# Swaps in a nanobody against a peptidase A1 protein

The target is a peptidase A1 domain-containing protein from Opisthorchiidae.

Target sequence: MFKTYATVGISIICRISYGDKVLCHPCRVIVDTGSPNSFGPRKSLQKVLAKDGLEDIGHGVLYALPENLLRVQPIKITMRSNTFTLSGDELVREWNEKFIFAIIIDLDAETKDWIFGVSLLRFFHTIFDQQNSQVGVARNV

Starting nanobody, numbered sequentially along its chain, as is the target: EVQLVESGGGVVQPGGSLRLSCVASRIILGDSINAWYRQTPGNQRDWLATIVRSGSTYYADSVKGRFTVSRDNAKNTVYLQMNSLRPEDTALYYCRDFRYEYWGQGTLVTVSS

This is the structural model for those sequences.
């Protein structure tokens, strides 16, 4: 009965940066294999919009045009002593001549948590340790 | 060390054609997004063309219809086919892979009568 589940709400405490900008330290990230999308707090992600390259298409969905695509910076996630880097090309997907950013700005201005859904989790091998309430992540190559 | 090496530049007359090559070491170009840029003296680098992992291509208005970006995964090479060349296409041409924020030596294209 208690086999594998798409568990919502296993969380990680980490540091997240975009390029040279620290977005949060500490950050609480909810790992949600059931969500196709990933979300981050408005306060953190407005720093992503501080430079050219990404624009809000509406409702917190960010995008780059092809001419600005290579200006999108990597995201680095640091847990304990391990740092995982998602390059700019891993952070965008092509849609309708635009390149949609993998993280959506959460509409709730009071939200502080991040949700990592499939748009980011696809680059990691995740192991859920329900016995110890932990999640292990490793970077897919 | 990851290296991207541009080649294929040269001197051509207006209306001529050249095919530029971008060869990579230690990375697979087809695993990412690649782009071509050019630079004239005293100016910033201009974006020309992008090819994404799926093979879709995008072009700046100034080169659309004349330039074609393509990729040969077996040779780990990205190409820029340049047709109907004009004197204003004279520039140093660069390729980039989205994962790396550095520029190679480039390859010089000179279009003159």
């Amino acid at each position: 009965m208690f086999k594998t589940y798409a568990t919502v709400g296993i969380s990680i405490i980490c540091r997240i940066s975009y390029g040279d900008k620290v977005l949060c330290h500490p950050c609480r990230v909810i790992v949600d294999t059931g969500s196709p999308n990933s979300f981050g707090p408005r306060k953190s992600l407005q720093k992503v919009l501080a430079k050219d390259g990404l624009e809000d298409i509406g409702h917190g969905v960010l995008y780059a045009l092809p001419e600005n695509l290579l200006r999108v910076q990597p995201i680095k996630i640091t847990m304990r002593s391990n740092t995982f880097t998602l390059s700019g090309d891993e952070l965008v997907r092509e849609w309708n001549e635009k390149f949609i950013f993998a993280i959506i700005i959460d509409l709730d201005a009071e939200t502080k948590d991040w949700i990592f859904g499939v748009s980011l989790l696809r680059f990691f091998h995740t192991i859920f340790d329900q016995q110890n309430s932990q999640v292990g992540v490793a970077r897919n190559v | 060390e990851v290296q991207l090496v541009e080649s294929g530049g040269g001197v051509v007359q207006p209306g001529g054609s050249l095919r530029l090559s971008c060869v990579a070491s230690r990375i697979i170009l087809g695993d990412s997004i690649n782009a071509w840029y050019r630079q004239t003296p005293g100016n910033q680098r201009d974006w020309l063309a992008t090819i994404v992992r799926s093979g879709s291509t995008y072009y700046a208005d100034s080169v659309k219809g004349r330039f074609t970006v393509s990729r040969d995964n077996a040779k780990n090479t990205v190409y820029l086919q340049m047709n109907s060349l004009r004197p204003e296409d004279t520039a140093l041409y660069y390729c980039r892979d989205f994962r790396y924020e550095y520029w190679g030596q480039g390859t010089l294209v000179t279009v003159s009568s």

All target and binder complexes here are modeled, so the binding outcomes are predictions rather than measurements.

1. What happens with A to F at position 35 and F to H at position 98, where the alanine touches target L70 and the phenylalanine L69, L70, V72, G88 and D89? The mutant comes out ahead in the prediction and becomes the template for further swaps. Binder F35 reaches target L69 as well as L70, and binder H98 hydrogen bonds to the L69 backbone. Either change may help.

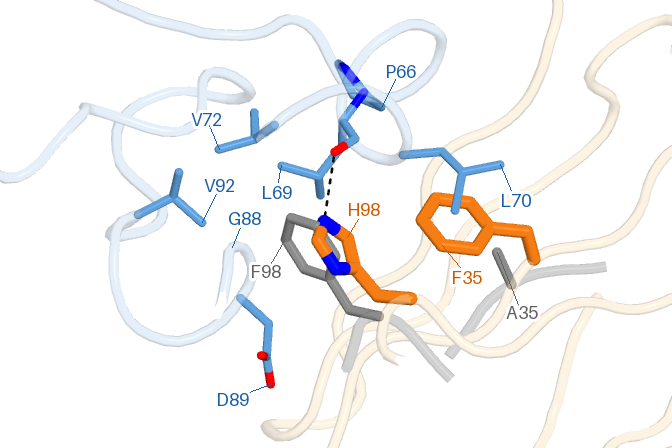
A to F at 35 and F to H at 98, old side chains gray and new orange, with target residues including L69, L70 and D89 in blue. Throughout, dashed lines are the polar contacts of just the one model drawn; a bond that most other predictions lack is treated as absent in the text.

2. How about I to V at position 33, which rests on target L69 and D89, with S to T at position 54, which grazes target E94? The pair is predicted to be tolerated, with no clear gain, so the template stays. Both conservative replacements keep the same contacts, which probably explains the tie.

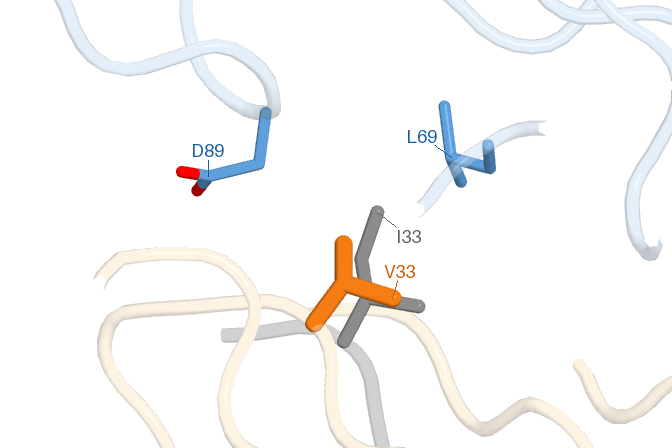
I to V at 33, beside target L69 and D89.

3. What follows from V to K at position 52 and Y to L at position 58, where both old residues touch target F99 and the tyrosine also meets P66, E94 and E97? This mutant falls far behind in the prediction and is dropped. It has no reliable modeled placement, but putting a charge beside target F99 and removing the tyrosine's hydrogen bond to E94 could both be costly.

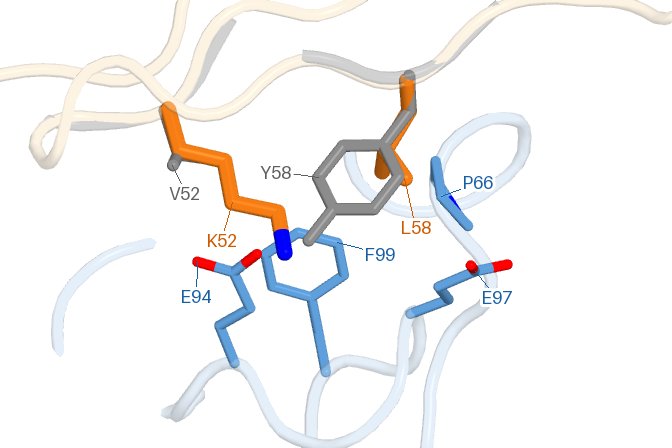
V to K at 52 and Y to L at 58, overlaid on the earlier pose near target P66, E94, E97 and F99.

4. Binder T50 hydrogen bonds to the target's P66 backbone, and binder R53 forms a salt bridge with target D89: what of T to Y at position 50 and R to W at position 53? Together they are predicted to be severely damaging and are discarded. The modeled arrangement is uncertain; bulky rings may fit poorly where those polar links were.

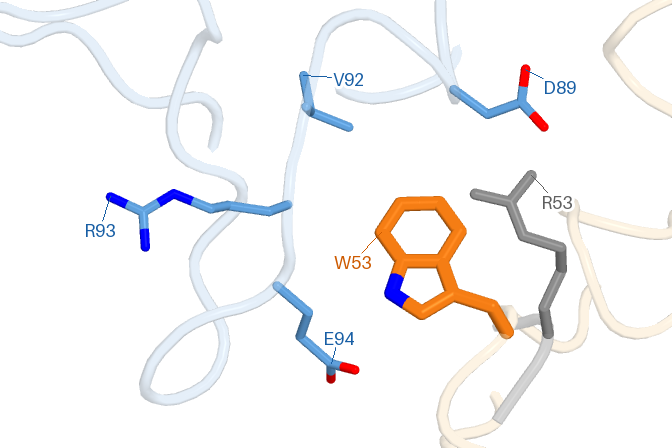
R to W at 53, with target D89, V92, R93 and E94.

5. What about S to G at position 32 and R to D at position 99, where the serine hydrogen bonds to target D89 and the arginine only brushes it? The prediction puts this mutant behind the template, which stands. Glycine loses the bond, and binder D99 brings a negative charge near target D89, plausibly repelling it.

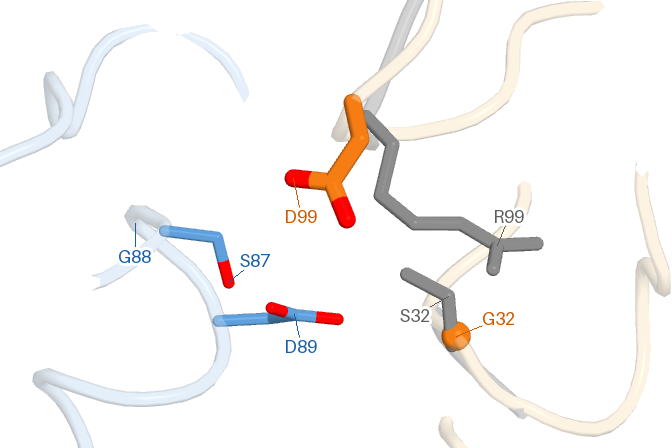
S to G at 32 and R to D at 99, near target S87, G88 and D89.

6. How does F to K at position 35 fare, replacing the ring against target L69 and L70? It comes out far behind in the prediction, so F35 stays. The binder docks differently, its lysine forming salt bridges with target D106 and D108 and a hydrogen bond with T111. The leucine patch probably disfavors a buried charge.

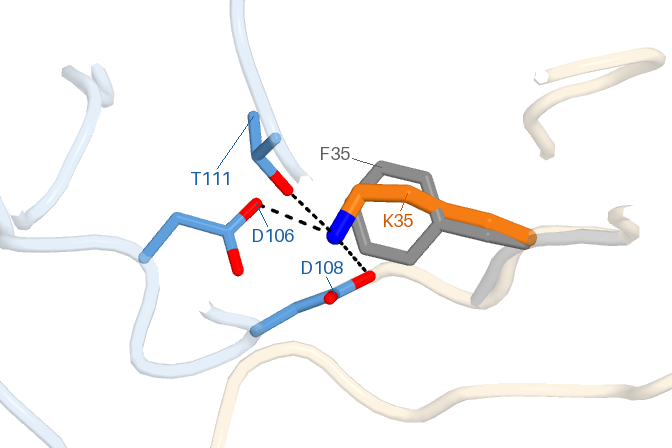
F to K at 35, with the old binder overlaid on the new pose near target D106, D108 and T111.

7. What does H to M at position 98 do, given that histidine bonds to the target's L69 backbone and touches L69, G88 and D89? The swap is predicted to be advantageous and enters the template. Methionine gives up that bond but reaches target V72, so extra nonpolar contact may be the reason. Elsewhere, binder R99 settles against target D89, while binder S56 loses a hydrogen bond to target E94.

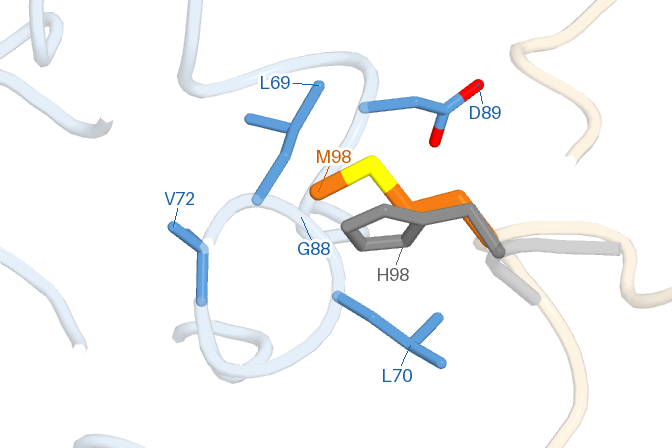
H to M at 98, among target L69, L70, V72, G88 and D89.

8. And R to T at position 99, where the arginine now lies against target D89? This one lands behind in the prediction and is not kept. Threonine hardly reaches D89, and binder S32 loses its hydrogen bond there. A long, positive side chain seems better suited to this acidic spot.

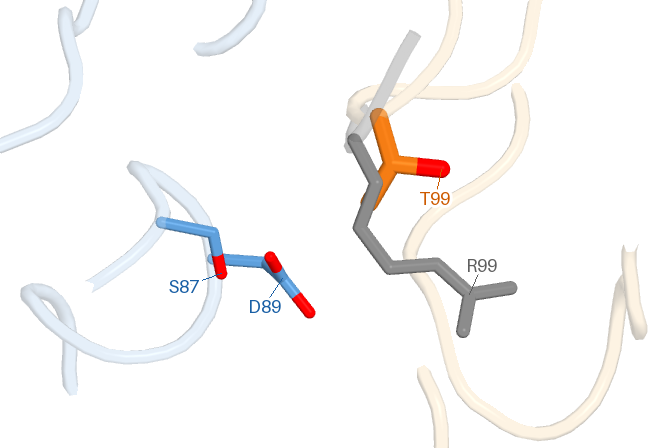
R to T at 99, near target S87 and D89.

9. What comes of I to V at position 33, against target L69 and D89, with Y to N at position 58, against target P66, E94, E97 and F99? The combination is predicted to be very damaging, leaving the template unchanged. Valine only skims its partners, and asparagine retains just P66. The valine was tolerated in mutant 2, which hints that the lost ring matters, though that swap is not tested alone.

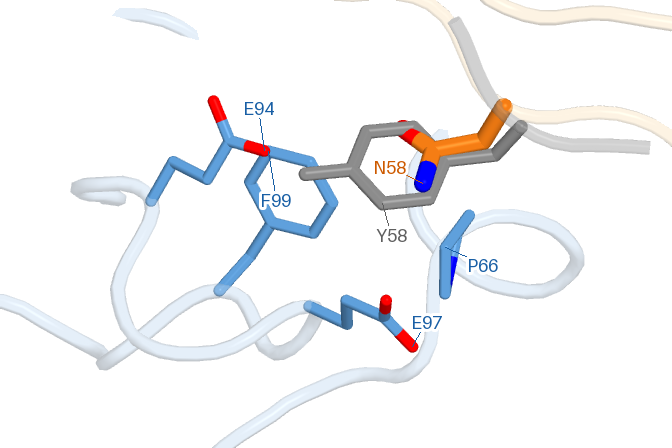
Y to N at 58, facing target P66, E94, E97 and F99.

10. Binder V52 touches target F99, and binder S56 scarcely reaches target E94: what about V to A at position 52 with S to R at position 56? The mutant comes out ahead in the prediction and is the new template. Alanine still meets F99, while arginine forms a salt bridge with E94. Binder S54 gains a hydrogen bond to E94 too, and binder I33 trades target D89 for F99. Charge pairing, a closer fit or both may contribute.

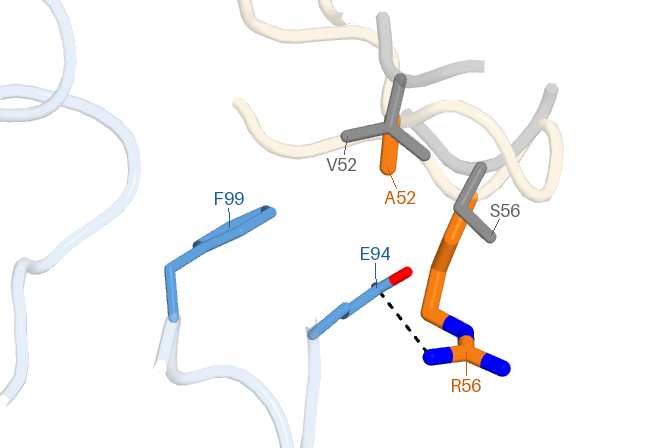
V to A at 52 and S to R at 56, with target E94 and F99.

11. What is the effect of T to I at position 50, bonded to the target's P66 backbone, plus R to W at position 99, against target D89? They are predicted to be highly damaging, and neither is kept. No dependable complex emerges to explain it, though isoleucine lacks the bonding hydroxyl and tryptophan lacks the positive charge.

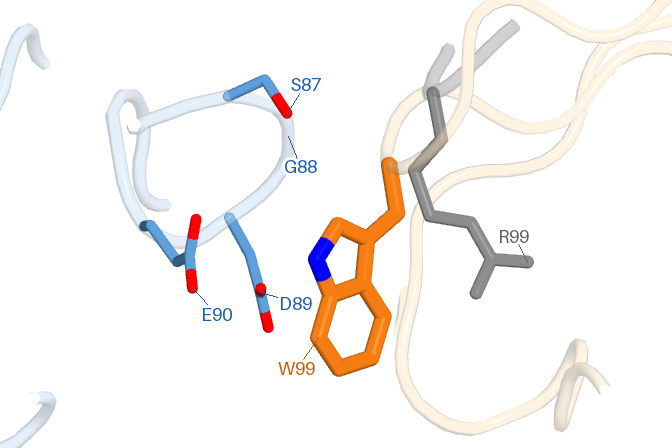
R to W at 99, near target S87, G88, D89 and E90.

12. What if T to I at position 50, beside target P66, instead accompanies Y to D at position 58, whose tyrosine touches target P66, E97 and F99 and bonds to E94? This mutant ends far behind in the prediction and is set aside. Isoleucine touches P66 and F99 without the backbone bond, and aspartate keeps only P66. Lost bonds and an acid near the target's glutamates may outweigh binder R56's added contacts with target E97 and F99.

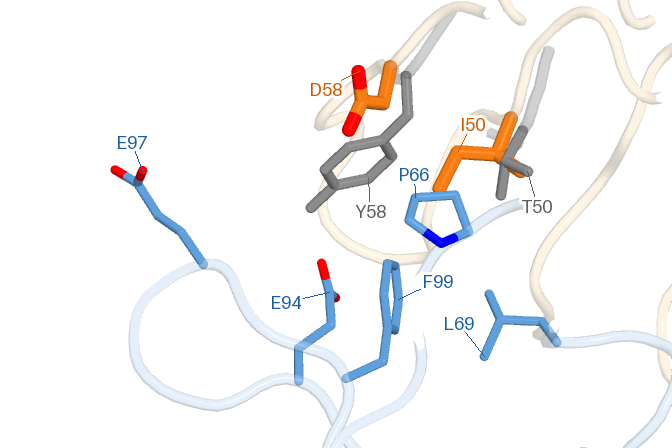
T to I at 50 and Y to D at 58, with target P66, L69, E94, E97 and F99.

13. How do M to H at position 98 and Y to N at position 100 fare, when the methionine touches target L69, G88, D89 and V92 and the tyrosine has no lasting contact? The pair is predicted to be advantageous and is carried forward. Histidine hydrogen bonds to the backbones of target L69 and D89. Binder R99 gains a salt bridge with D89, although binder D97 also draws near that acid, and binder N100 has no consistent target partner. Since methionine beat histidine in mutant 7, the preference may depend on the surrounding residues, or N100 may help indirectly.

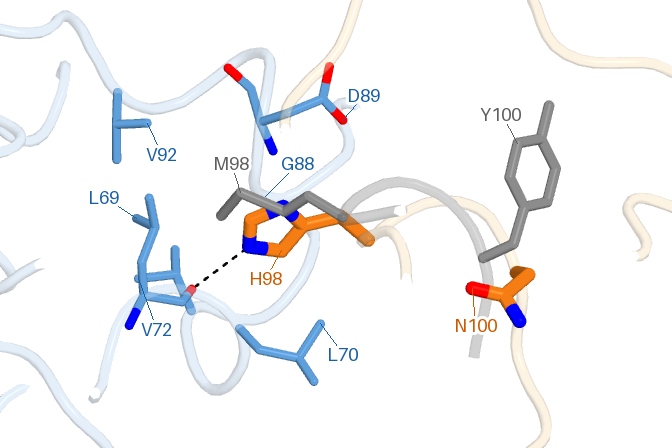
M to H at 98 and Y to N at 100, with target residues including L69, G88, D89 and V92.

14. What about R to Y at position 96, which leans on target L70, with D to N at position 97, whose charge sits near target D89? The prediction places this mutant far behind, so the template holds. Tyrosine keeps the L70 contact and asparagine removes the like charge, but binder F35 loses target L70 and binder H98 loses its bond to the D89 backbone. Disturbing these neighbors may cost more than relieving the repulsion gains.

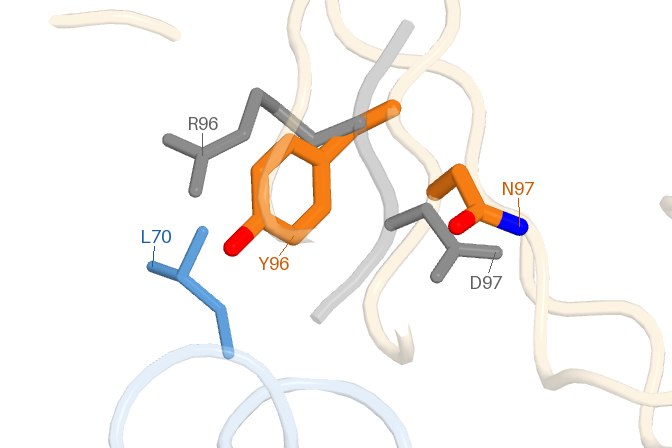
R to Y at 96 and D to N at 97, with target L70.

15. What results from A to L at position 52, against target F99, and R to K at position 53, where arginine holds target D89 by a salt bridge and a backbone hydrogen bond? The swaps are predicted to be strongly damaging and are left out. Leucine still touches F99, but lysine finds no stable partner. Binder I33, S54 and R56 lose links to target F99, E94 and E97, respectively. Leucine may crowd the loop, and lysine may not reproduce arginine's bonding geometry.

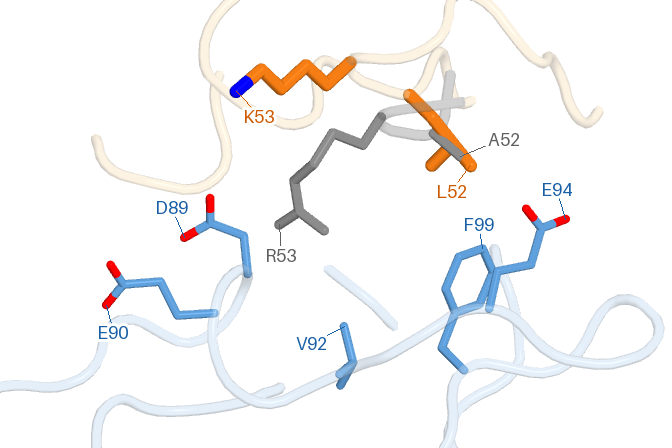
A to L at 52 and R to K at 53, with target residues including D89, E94 and F99.

The best design is mutant 13, far ahead of the start in the prediction, with a confidently modeled interface. It carries the new residues F35, A52, R56, H98 and N100.

Final sequence: EVQLVESGGGVVQPGGSLRLSCVASRIILGDSINFWYRQTPGNQRDWLATIARSGRTYYADSVKGRFTVSRDNAKNTVYLQMNSLRPEDTALYYCRDHRNEYWGQGTLVTVSS

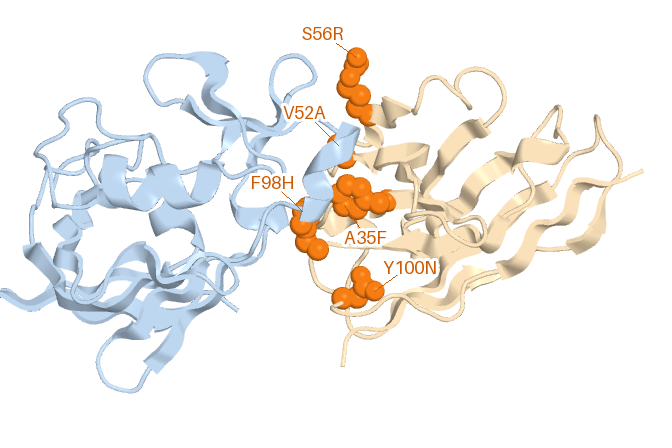
The final complex, target pale blue and binder pale orange, with side chains that differ from the start as orange spheres.

What does this target want from a binder? The predictions favor nonpolar cover for target L69 and L70, supplied by binder I33, F35, Y37 and W103 alongside R96. Binder position 98 suits methionine for packing or histidine for backbone bonds. Around target P66 and F99, they favor a binder with tyrosine at 58, a hydrogen-bonding threonine at 50 and a small residue at 52. The target's acids suit binder arginines, at 53 and 99 for D89 and at 56 for E94 and E97.

The predictions disfavor lysine at binder position 35 and threonine at 99. On the less certain evidence of paired swaps, they also argue against losing the ring at 58, placing acids at 58 or 99, replacing T50 or R53, and changing R96 and D97 together.